The target is a bacterial DUF7768 domain-containing protein, and the binder is a nanobody, numbered sequentially along its chain rather than by an antibody scheme. All structures and binding outcomes here are computed, not measured.

Target sequence: MKPVYIAHPLRGNVDKNIESITAICEEIHEQGEVIPFSPIHAFGFVNPVGDQTLVMKYCLMLLLKAEELWVYGDWQQSEGCCIEVGYARSAGIPIKFMGGMMS

Starting design: QVQLVESGGGLVQAGGSLRLSCAASGYTSGILLMGWFRQAPGKEREGVAAMVLPYDIILYADSVKGRFTISRDKGKNTVYLQMDSLKPEDTATYYCAADTKSGPGSDGLQWGQGTQVTVSS

Backbone model:
Amino acid sequence: MKPVYIAHPLRGNVDKNIESITAICEEIHEQGEVIPFSPIHAFGFVNPVGDQTLVMKYCLMLLLKAEELWVYGDWQQSEGCCIEVGYARSAGIPIKFMGGMMS
Amino acid sequence: QVQLVESGGGLVQAGGSLRLSCAASGYTSGILLMGWFRQAPGKEREGVAAMVLPYDIILYADSVKGRFTISRDKGKNTVYLQMDSLKPEDTATYYCAADTKSGPGSDGLQWGQGTQVTVSS
């Protein structure tokens, strides 16, 4: 079962975004075909105020351990998602863009 | 949009060194990542090194770790690739690339024109 990094916007309507990514991860879990890793759920304990360098480093180091990057939501408006996509492209990690279908 | 200009390519013997530069101009405040890709004849373009500019987070391909160093000028949108201990298999066209948040093709990188690096045995 391959590890998959699940990228989704958080900022903006935070409650709606968390509801959305949670539903997405629940569906992936129900299918039982991949190991979904959501940085939003994994690092929710980090204080969102202040320097985000260390959290971003955590996320990108874990992205390098994933076999694929799956991207959901309006990711092009999310700085974090854009960084994850660019980093995965630079690392040769396959990317699936799911956002237009999951909106 | 962003314009990328590479320089510093050339011919070098195996074991030698080269330093590539890439200067970004235009709308540079939206750049999130700058990096280097390479493409040898008959092969697919592959990532070599990248830097996430807001955080100075660096990525290297396994094949170049310990030999290549990406760096930048603080406060400028110029990145460098110091290539040491060059091998014939490093021979390729090297492209500067930038990740930005906008425009058609935003699911792709913005590219420079490329600079040739040739490593003779």

The starting design sits across a mostly helical face of the target. From the binder's CDR1, L32 and L33 lie along the target helix that carries E79, C82, I83, G86 and Y87. From CDR2, V52 meets target I83 and Y87, Y55 reaches target Q52, T53, M56 and I83, I57 covers target M56, K57 and L60, and L59 rests against target L64, Y87, S90 and A91. From CDR3, K101 lies by target Q77, E79 and C82, D107 by target W75, and L109 by target R89. The binder's framework residue F37 touches target R89 and S90.

Each trial edits the running best, which at first is this design, and is compared with it.

Trial 1. Suppose L33F and S106Y were present. Would the nanobody become a poorer binder?

Prediction: Yes, a poorer one. In CDR1, leucine 33 touches target G86 and Y87, whereas phenylalanine keeps only G86, and binder L32 loses target C82. In CDR3, position 106 trades a glancing contact with target W75 for another with Q76. The rigid ring at 33 may fit poorly against the helix, with little gained at 106 to compensate.

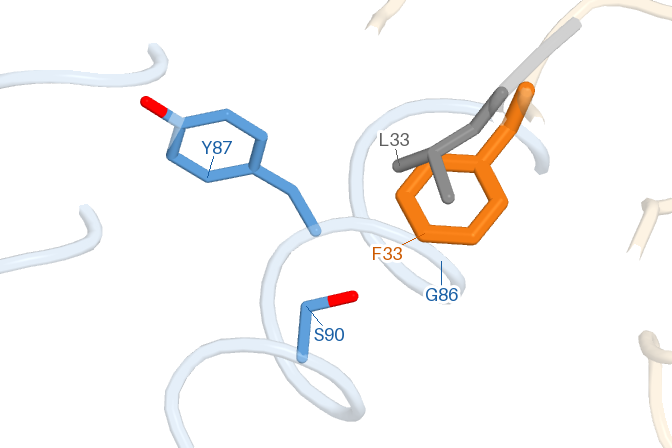
L33F near target G86, Y87 and S90, with the old side chain in gray, the new one in orange and target residues in blue. In every panel, a dashed line is a polar contact in that particular model; the text counts only contacts that most of the models share.

Trial 2. Are V52P and L59M expected to increase affinity for the target?

Prediction: No; a decrease is expected. Both CDR2 positions give up a hydrophobic partner: proline 52 loses target I83, and methionine 59 loses target L64. Binder L32, Y55 and I57 also shed contacts. Proline restricts the backbone and may shift the loop, though either edit could be responsible.

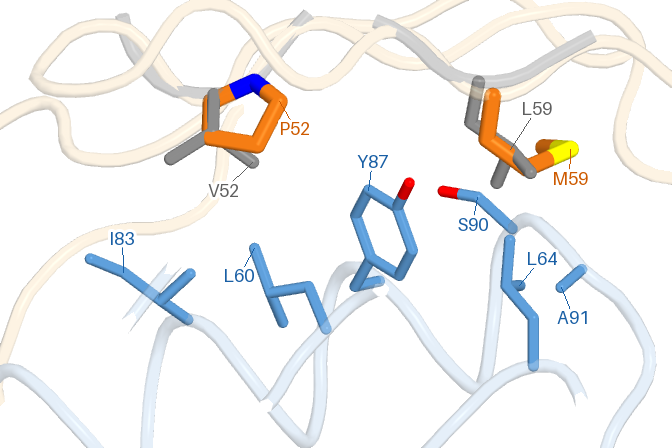
V52P and L59M with target L64, I83, Y87, S90 and A91.

Trial 3. True or false: the variant with A50V and D107N binds less tightly than the running best.

Prediction: True, it binds less tightly. Valine 50 in CDR2 settles against target S90, which alanine only grazes. Asparagine 107 in CDR3 leaves target W75 and hydrogen-bonds to target R89 through its own backbone. Meanwhile, binder F37 loses target R89 and binder K101 loses target E79, so the new contacts may come at the cost of more useful ones.

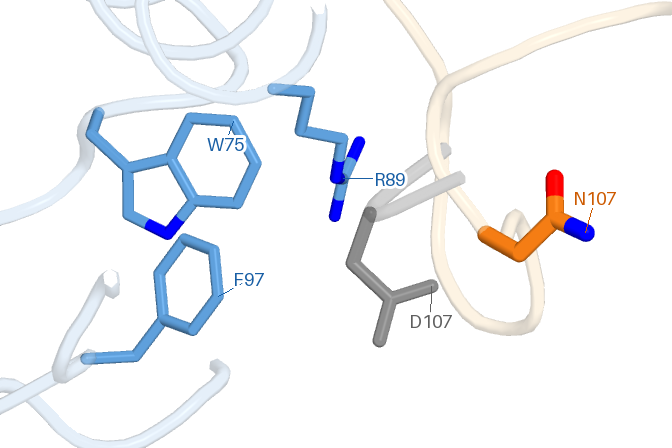
D107N with target W75, R89 and F97.

Trial 4. Is the variant with Y55F and K101G worth synthesizing if the goal is tighter binding?

Prediction: No, it probably binds far worse. No reliable pose emerges, so the new contacts are unknown. Y55F removes the hydroxyl from a CDR2 ring lying beside polar target Q52 and T53. K101G removes the whole side chain that meets target Q77, E79 and C82, and makes CDR3 more flexible. Either change could unsettle the complex.

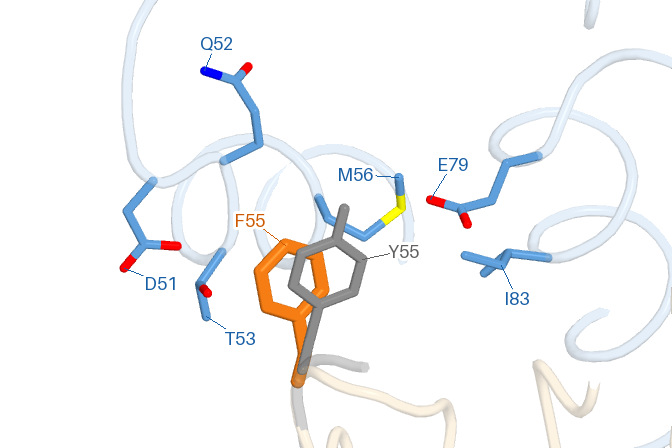
Y55F, laid onto the earlier design's pose, with target Q52, T53, M56 and I83.

Trial 5. Which label fits P54K with L109F: beneficial, detrimental or neutral?

Prediction: Beneficial. Proline 54 in CDR2 has no lasting contact with the target, but lysine there forms a salt bridge with target E79, while binder K101 lets go of that glutamate. In CDR3, phenylalanine 109 keeps leucine's contact with target R89, and an aromatic face is a natural partner for arginine's flat, charged end. Either or both may help. Both edits are carried forward into the new running best.

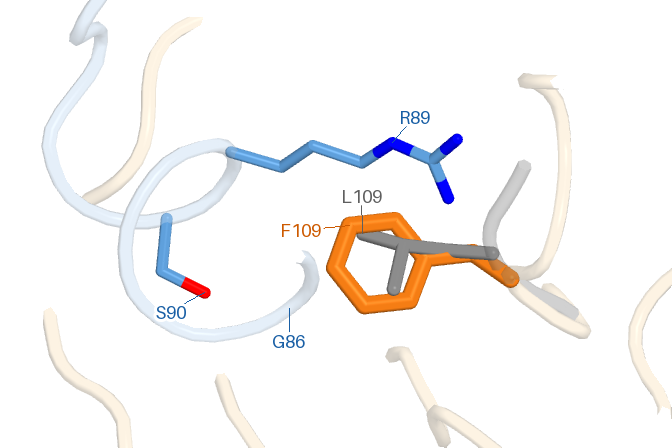
L109F with target G86, R89 and S90.

Trial 6. Suppose L33I and D107A were present. Would binding weaken?

Prediction: No, it stays about as good as before. Isoleucine 33 holds target G86 and Y87 and adds I83. Alanine 107 replaces a faint contact with target R89 by a hydrogen bond from its own backbone, while binder F37 loses target S90. Small gains and losses may cancel, and the running best is unchanged.

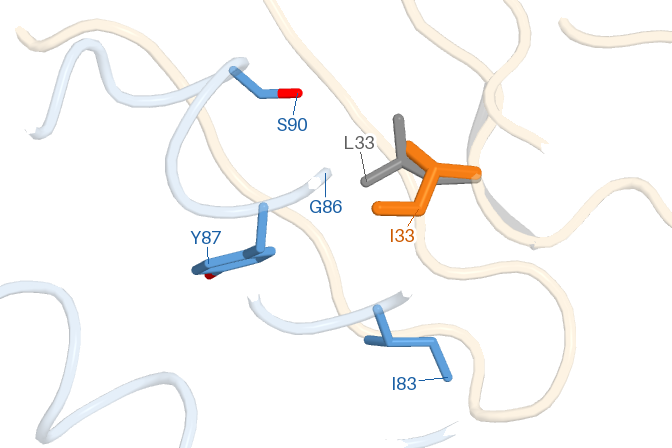
L33I with target I83, G86, Y87 and S90.

Trial 7. Are K101Q and G108W expected to raise affinity?

Prediction: Yes, an increase is expected. In CDR3, glycine 108 only brushes target R89, whereas tryptophan spreads over target W75, V85, R89 and F97. Glutamine 101 keeps target C82 and exchanges lysine's contact with target Q77 for a hydrogen bond to the backbone of Q76. Burying an aromatic patch is a plausible source of the gain, but the two edits are not tested apart. Both join the running best.

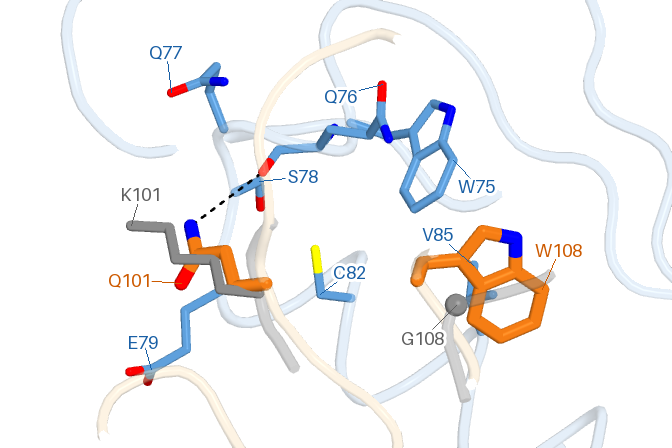
K101Q and G108W with target W75, Q76, Q77, C82 and V85.

Trial 8. True or false: the variant with L33N and L59S binds less tightly than the running best.

Prediction: True, far less tightly. Asparagine 33 hydrogen-bonds to the backbone of target I83 but gives up leucine's contact with Y87. Serine 59 retains target Y87 and loses L64, S90 and A91. Binder Q101 also moves its hydrogen bond from target Q76 to Q77. A new polar bond seems poor payment for this much lost hydrophobic cover.

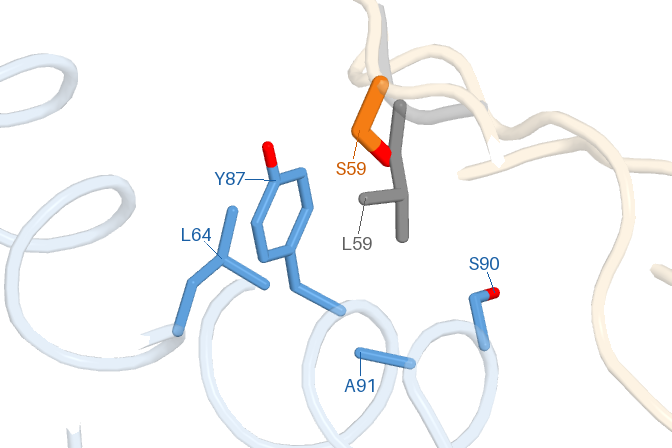
L59S with target L64, Y87, S90 and A91.

Trial 9. Is the variant with Y55L and Q101Y worth making for tighter binding?

Prediction: No, it probably binds much worse. Leucine 55 keeps target T53 and M56 but misses Q52 and I83, which the longer tyrosine spans. Tyrosine 101 lies along target Q77, S78 and E79 and hydrogen-bonds to the backbone of Q77, abandoning Q76 and C82. These new, largely polar partners apparently do not replace the old ones.

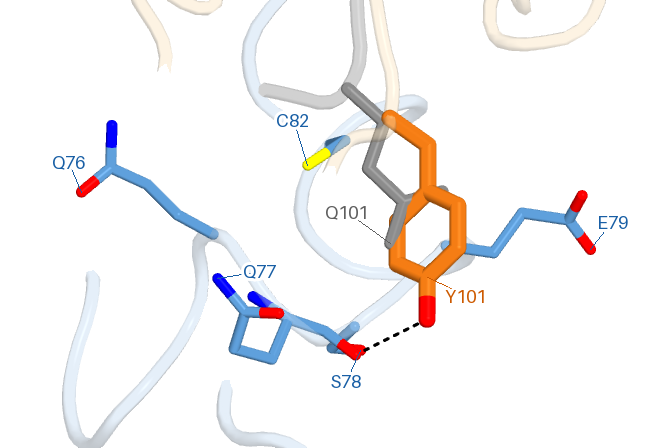
Q101Y with target Q76, Q77, S78, E79 and C82.

Trial 10. Are L32H and L59Q together beneficial, detrimental or neutral?

Prediction: Strongly detrimental. Histidine 32 touches the same target residues as leucine, namely E79, C82 and I83. Glutamine 59 loses only target S90, and at target G86 binder L33 takes over from D99. Such modest shifts do not explain the large drop. One possibility is the cost of burying polar groups against nonpolar target residues such as I83 and L64.

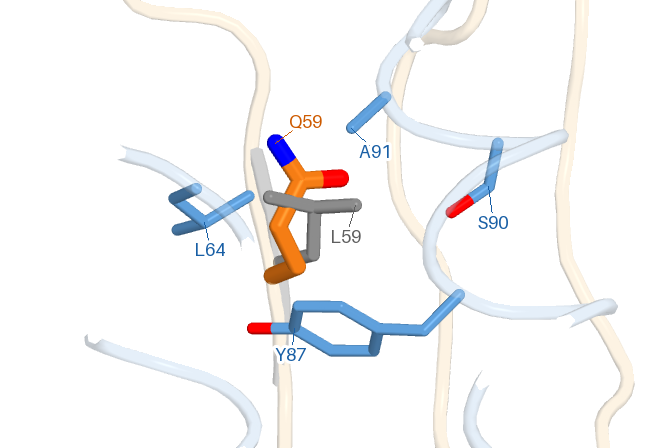
L59Q with target L64, Y87, S90 and A91.

Trial 11. Suppose I58T and F109E were present. Would the nanobody bind more poorly?

Prediction: Yes, more poorly. Threonine 58 in CDR2 gains a hydrogen bond from its backbone to target Y87, which isoleucine hardly reaches. Glutamate 109 might seem a match for target R89, yet it makes no stable contact where phenylalanine did. Binder F37 also loses R89, and binder W108 loses target W75 while gaining a hydrogen bond to the backbone of target G86. This arginine seems better served by nonpolar cover than by an opposite charge at 109.

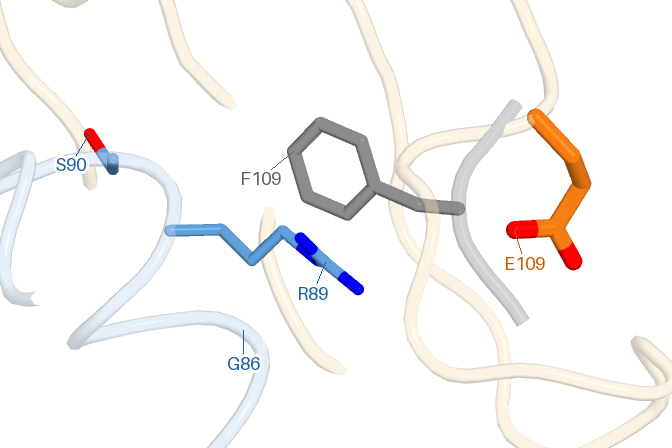
F109E with target G86, R89 and S90.

Trial 12. Are G105P and W108Y expected to increase affinity?

Prediction: No; a decrease is expected. Proline 105 in CDR3 meets target M102 near the chain's end, where glycine had skimmed target Q76. Tyrosine 108 keeps target V85, R89 and F97 but swaps W75 for I95, and binder Y55 loses target I83. The smaller ring may cover the patch less well, or proline may distort the loop.

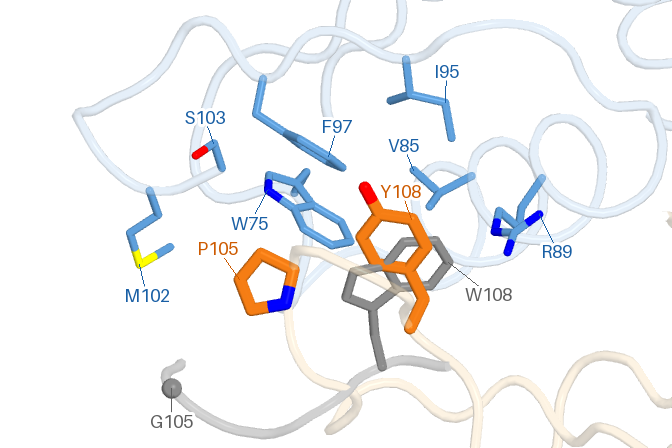
G105P and W108Y with target W75, V85, R89, I95, F97 and M102.

Trial 13. True or false: the variant with Q101N and F109Y binds less tightly than the running best.

Prediction: True, and by a wide margin. Asparagine 101 still touches target C82 but, one carbon shorter than glutamine, no longer bonds to the backbone of target Q76. Tyrosine 109 fails to hold target R89, binder F37 loses it too, and binder W108 loses target V85. Both edits are chemically small, which suggests that reach at 101, a hydroxyl-free side chain at 109, or both, matter.

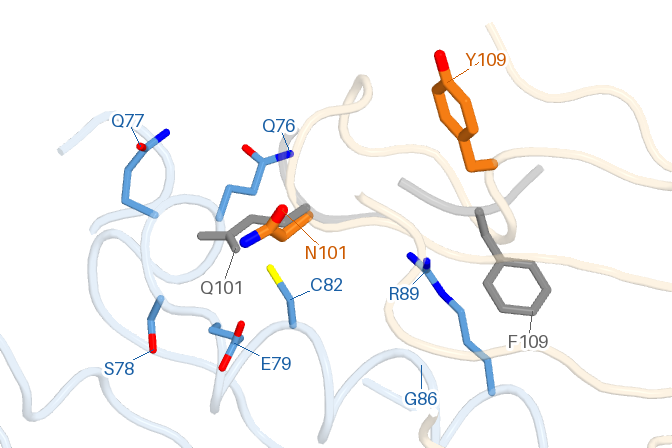
Q101N and F109Y with target Q76, C82, G86 and R89.

Trial 14. Is the variant with Y55S and F109D worth synthesizing for tighter binding?

Prediction: No, it probably binds far worse. The complex cannot be modelled with confidence. Serine removes the ring that spans target Q52, T53, M56 and I83, and aspartate removes the ring against target R89. Stripping aromatic surface from two separate sites may leave too little to hold the pose.

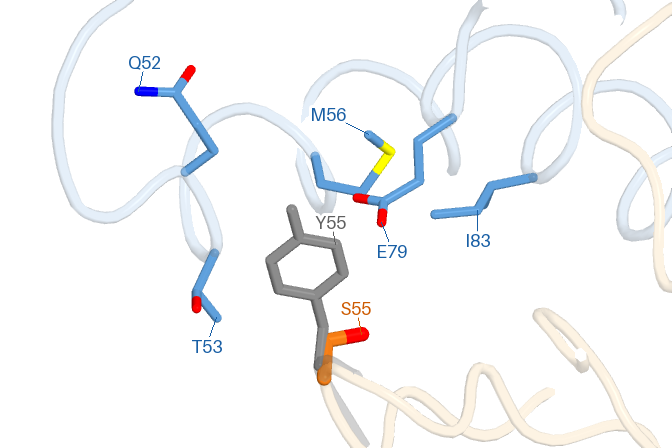
Y55S, laid onto the earlier design's pose, with target Q52, T53, M56 and I83.

Trial 15. Which label suits L32Y with Y55A: beneficial, detrimental or neutral?

Prediction: Strongly detrimental. Again there is no trustworthy pose from which to read contacts. Tyrosine 32 could crowd the space that leucine fills beside target E79, C82 and I83, while alanine 55 is probably too short to cover target M56 and its neighbours. Both original side chains touch target I83, so that site may suffer twice.

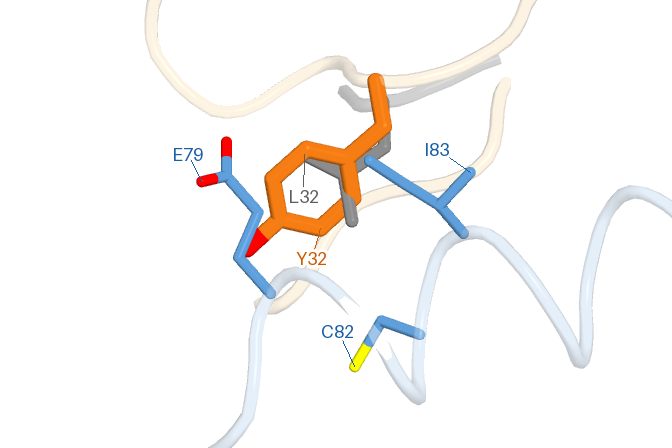
L32Y with target E79, C82 and I83.

Trial 16. Suppose L33F and G103Y were present. Would this become a poorer binder?

Prediction: Yes, a much poorer one. As in trial 1, phenylalanine 33 touches target G86 and misses Y87. In CDR3, the backbone of glycine 103 hydrogen-bonds to target Q76, but tyrosine only grazes that residue. Binder Q101 also shifts its bond from Q76 to target Q77. Glycine may allow a close approach that a bulky residue prevents.

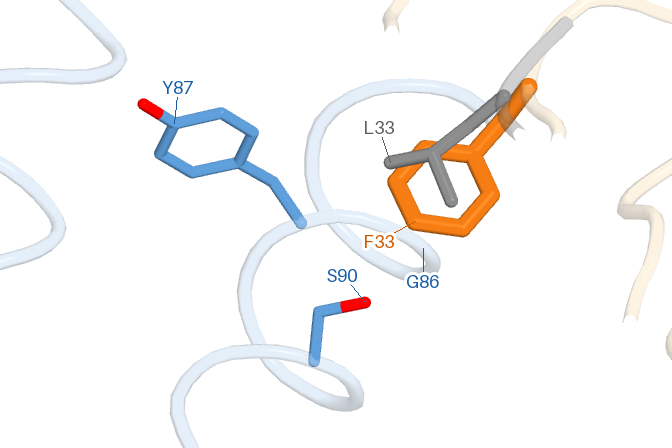
L33F with target G86, Y87 and S90.

Trial 17. Are L33M and S102T expected to increase affinity?

Prediction: No; a decrease is expected. Methionine 33 keeps target Y87 and adds G86. Threonine 102 in CDR3 lightly touches target Q76, as serine does, and also Q77. Nothing is lost, so the contacts leave the decline unexplained.

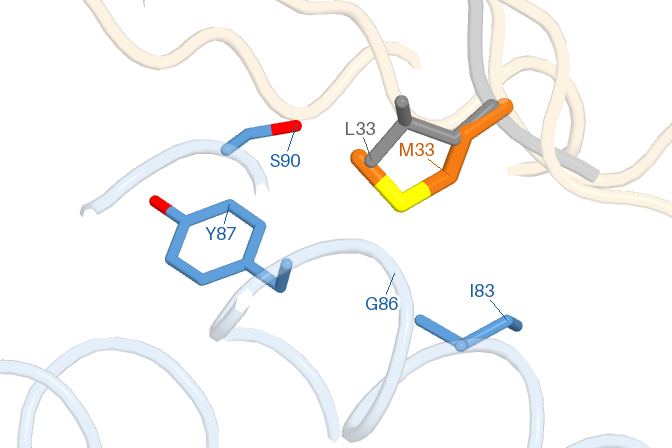
L33M with target I83, G86, Y87 and S90.

The best design overall comes from trial 7. It carries P54K, K101Q, G108W and L109F, has a confidently modelled interface, and is predicted to bind far better than the starting design.

Final design: QVQLVESGGGLVQAGGSLRLSCAASGYTSGILLMGWFRQAPGKEREGVAAMVLKYDIILYADSVKGRFTISRDKGKNTVYLQMDSLKPEDTATYYCAADTQSGPGSDWFQWGQGTQVTVSS

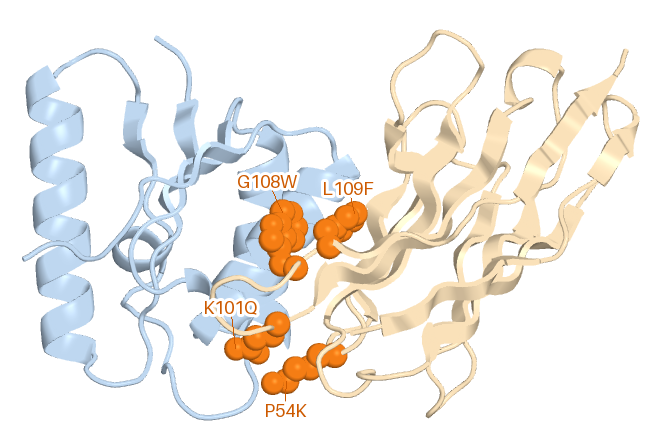
The whole final complex, with the target in pale blue, the binder in pale orange and the side chains that differ from the start as orange spheres.

What does this target want from a binder? Because the edits come in pairs, preferences at single positions are inferences. Along the target helix from E79 to A91, the predictions favor branched hydrophobic side chains: leucine at binder 32 and 59, valine at 52, and leucine or perhaps isoleucine at 33. They favor keeping binder Y55 across target Q52, T53, M56 and I83, since every variant that replaces it is predicted to bind far worse.

Around target R89, the predictions favor aromatic cover, with binder F109 alongside framework F37 and W111, and binder W108 extending onto target W75, V85 and F97. The favored polar contacts are precisely placed: lysine at binder 54 for target E79, and glutamine at 101 and glycine at 103 for hydrogen bonds with target Q76.

The predictions argue against polar replacements for the binder's interface leucines, aromatic rings at 32 or 33, acids or tyrosine at 109, and new prolines at 52 or 105. They give little reward to an added hydrogen bond when existing hydrophobic contacts are lost along the way.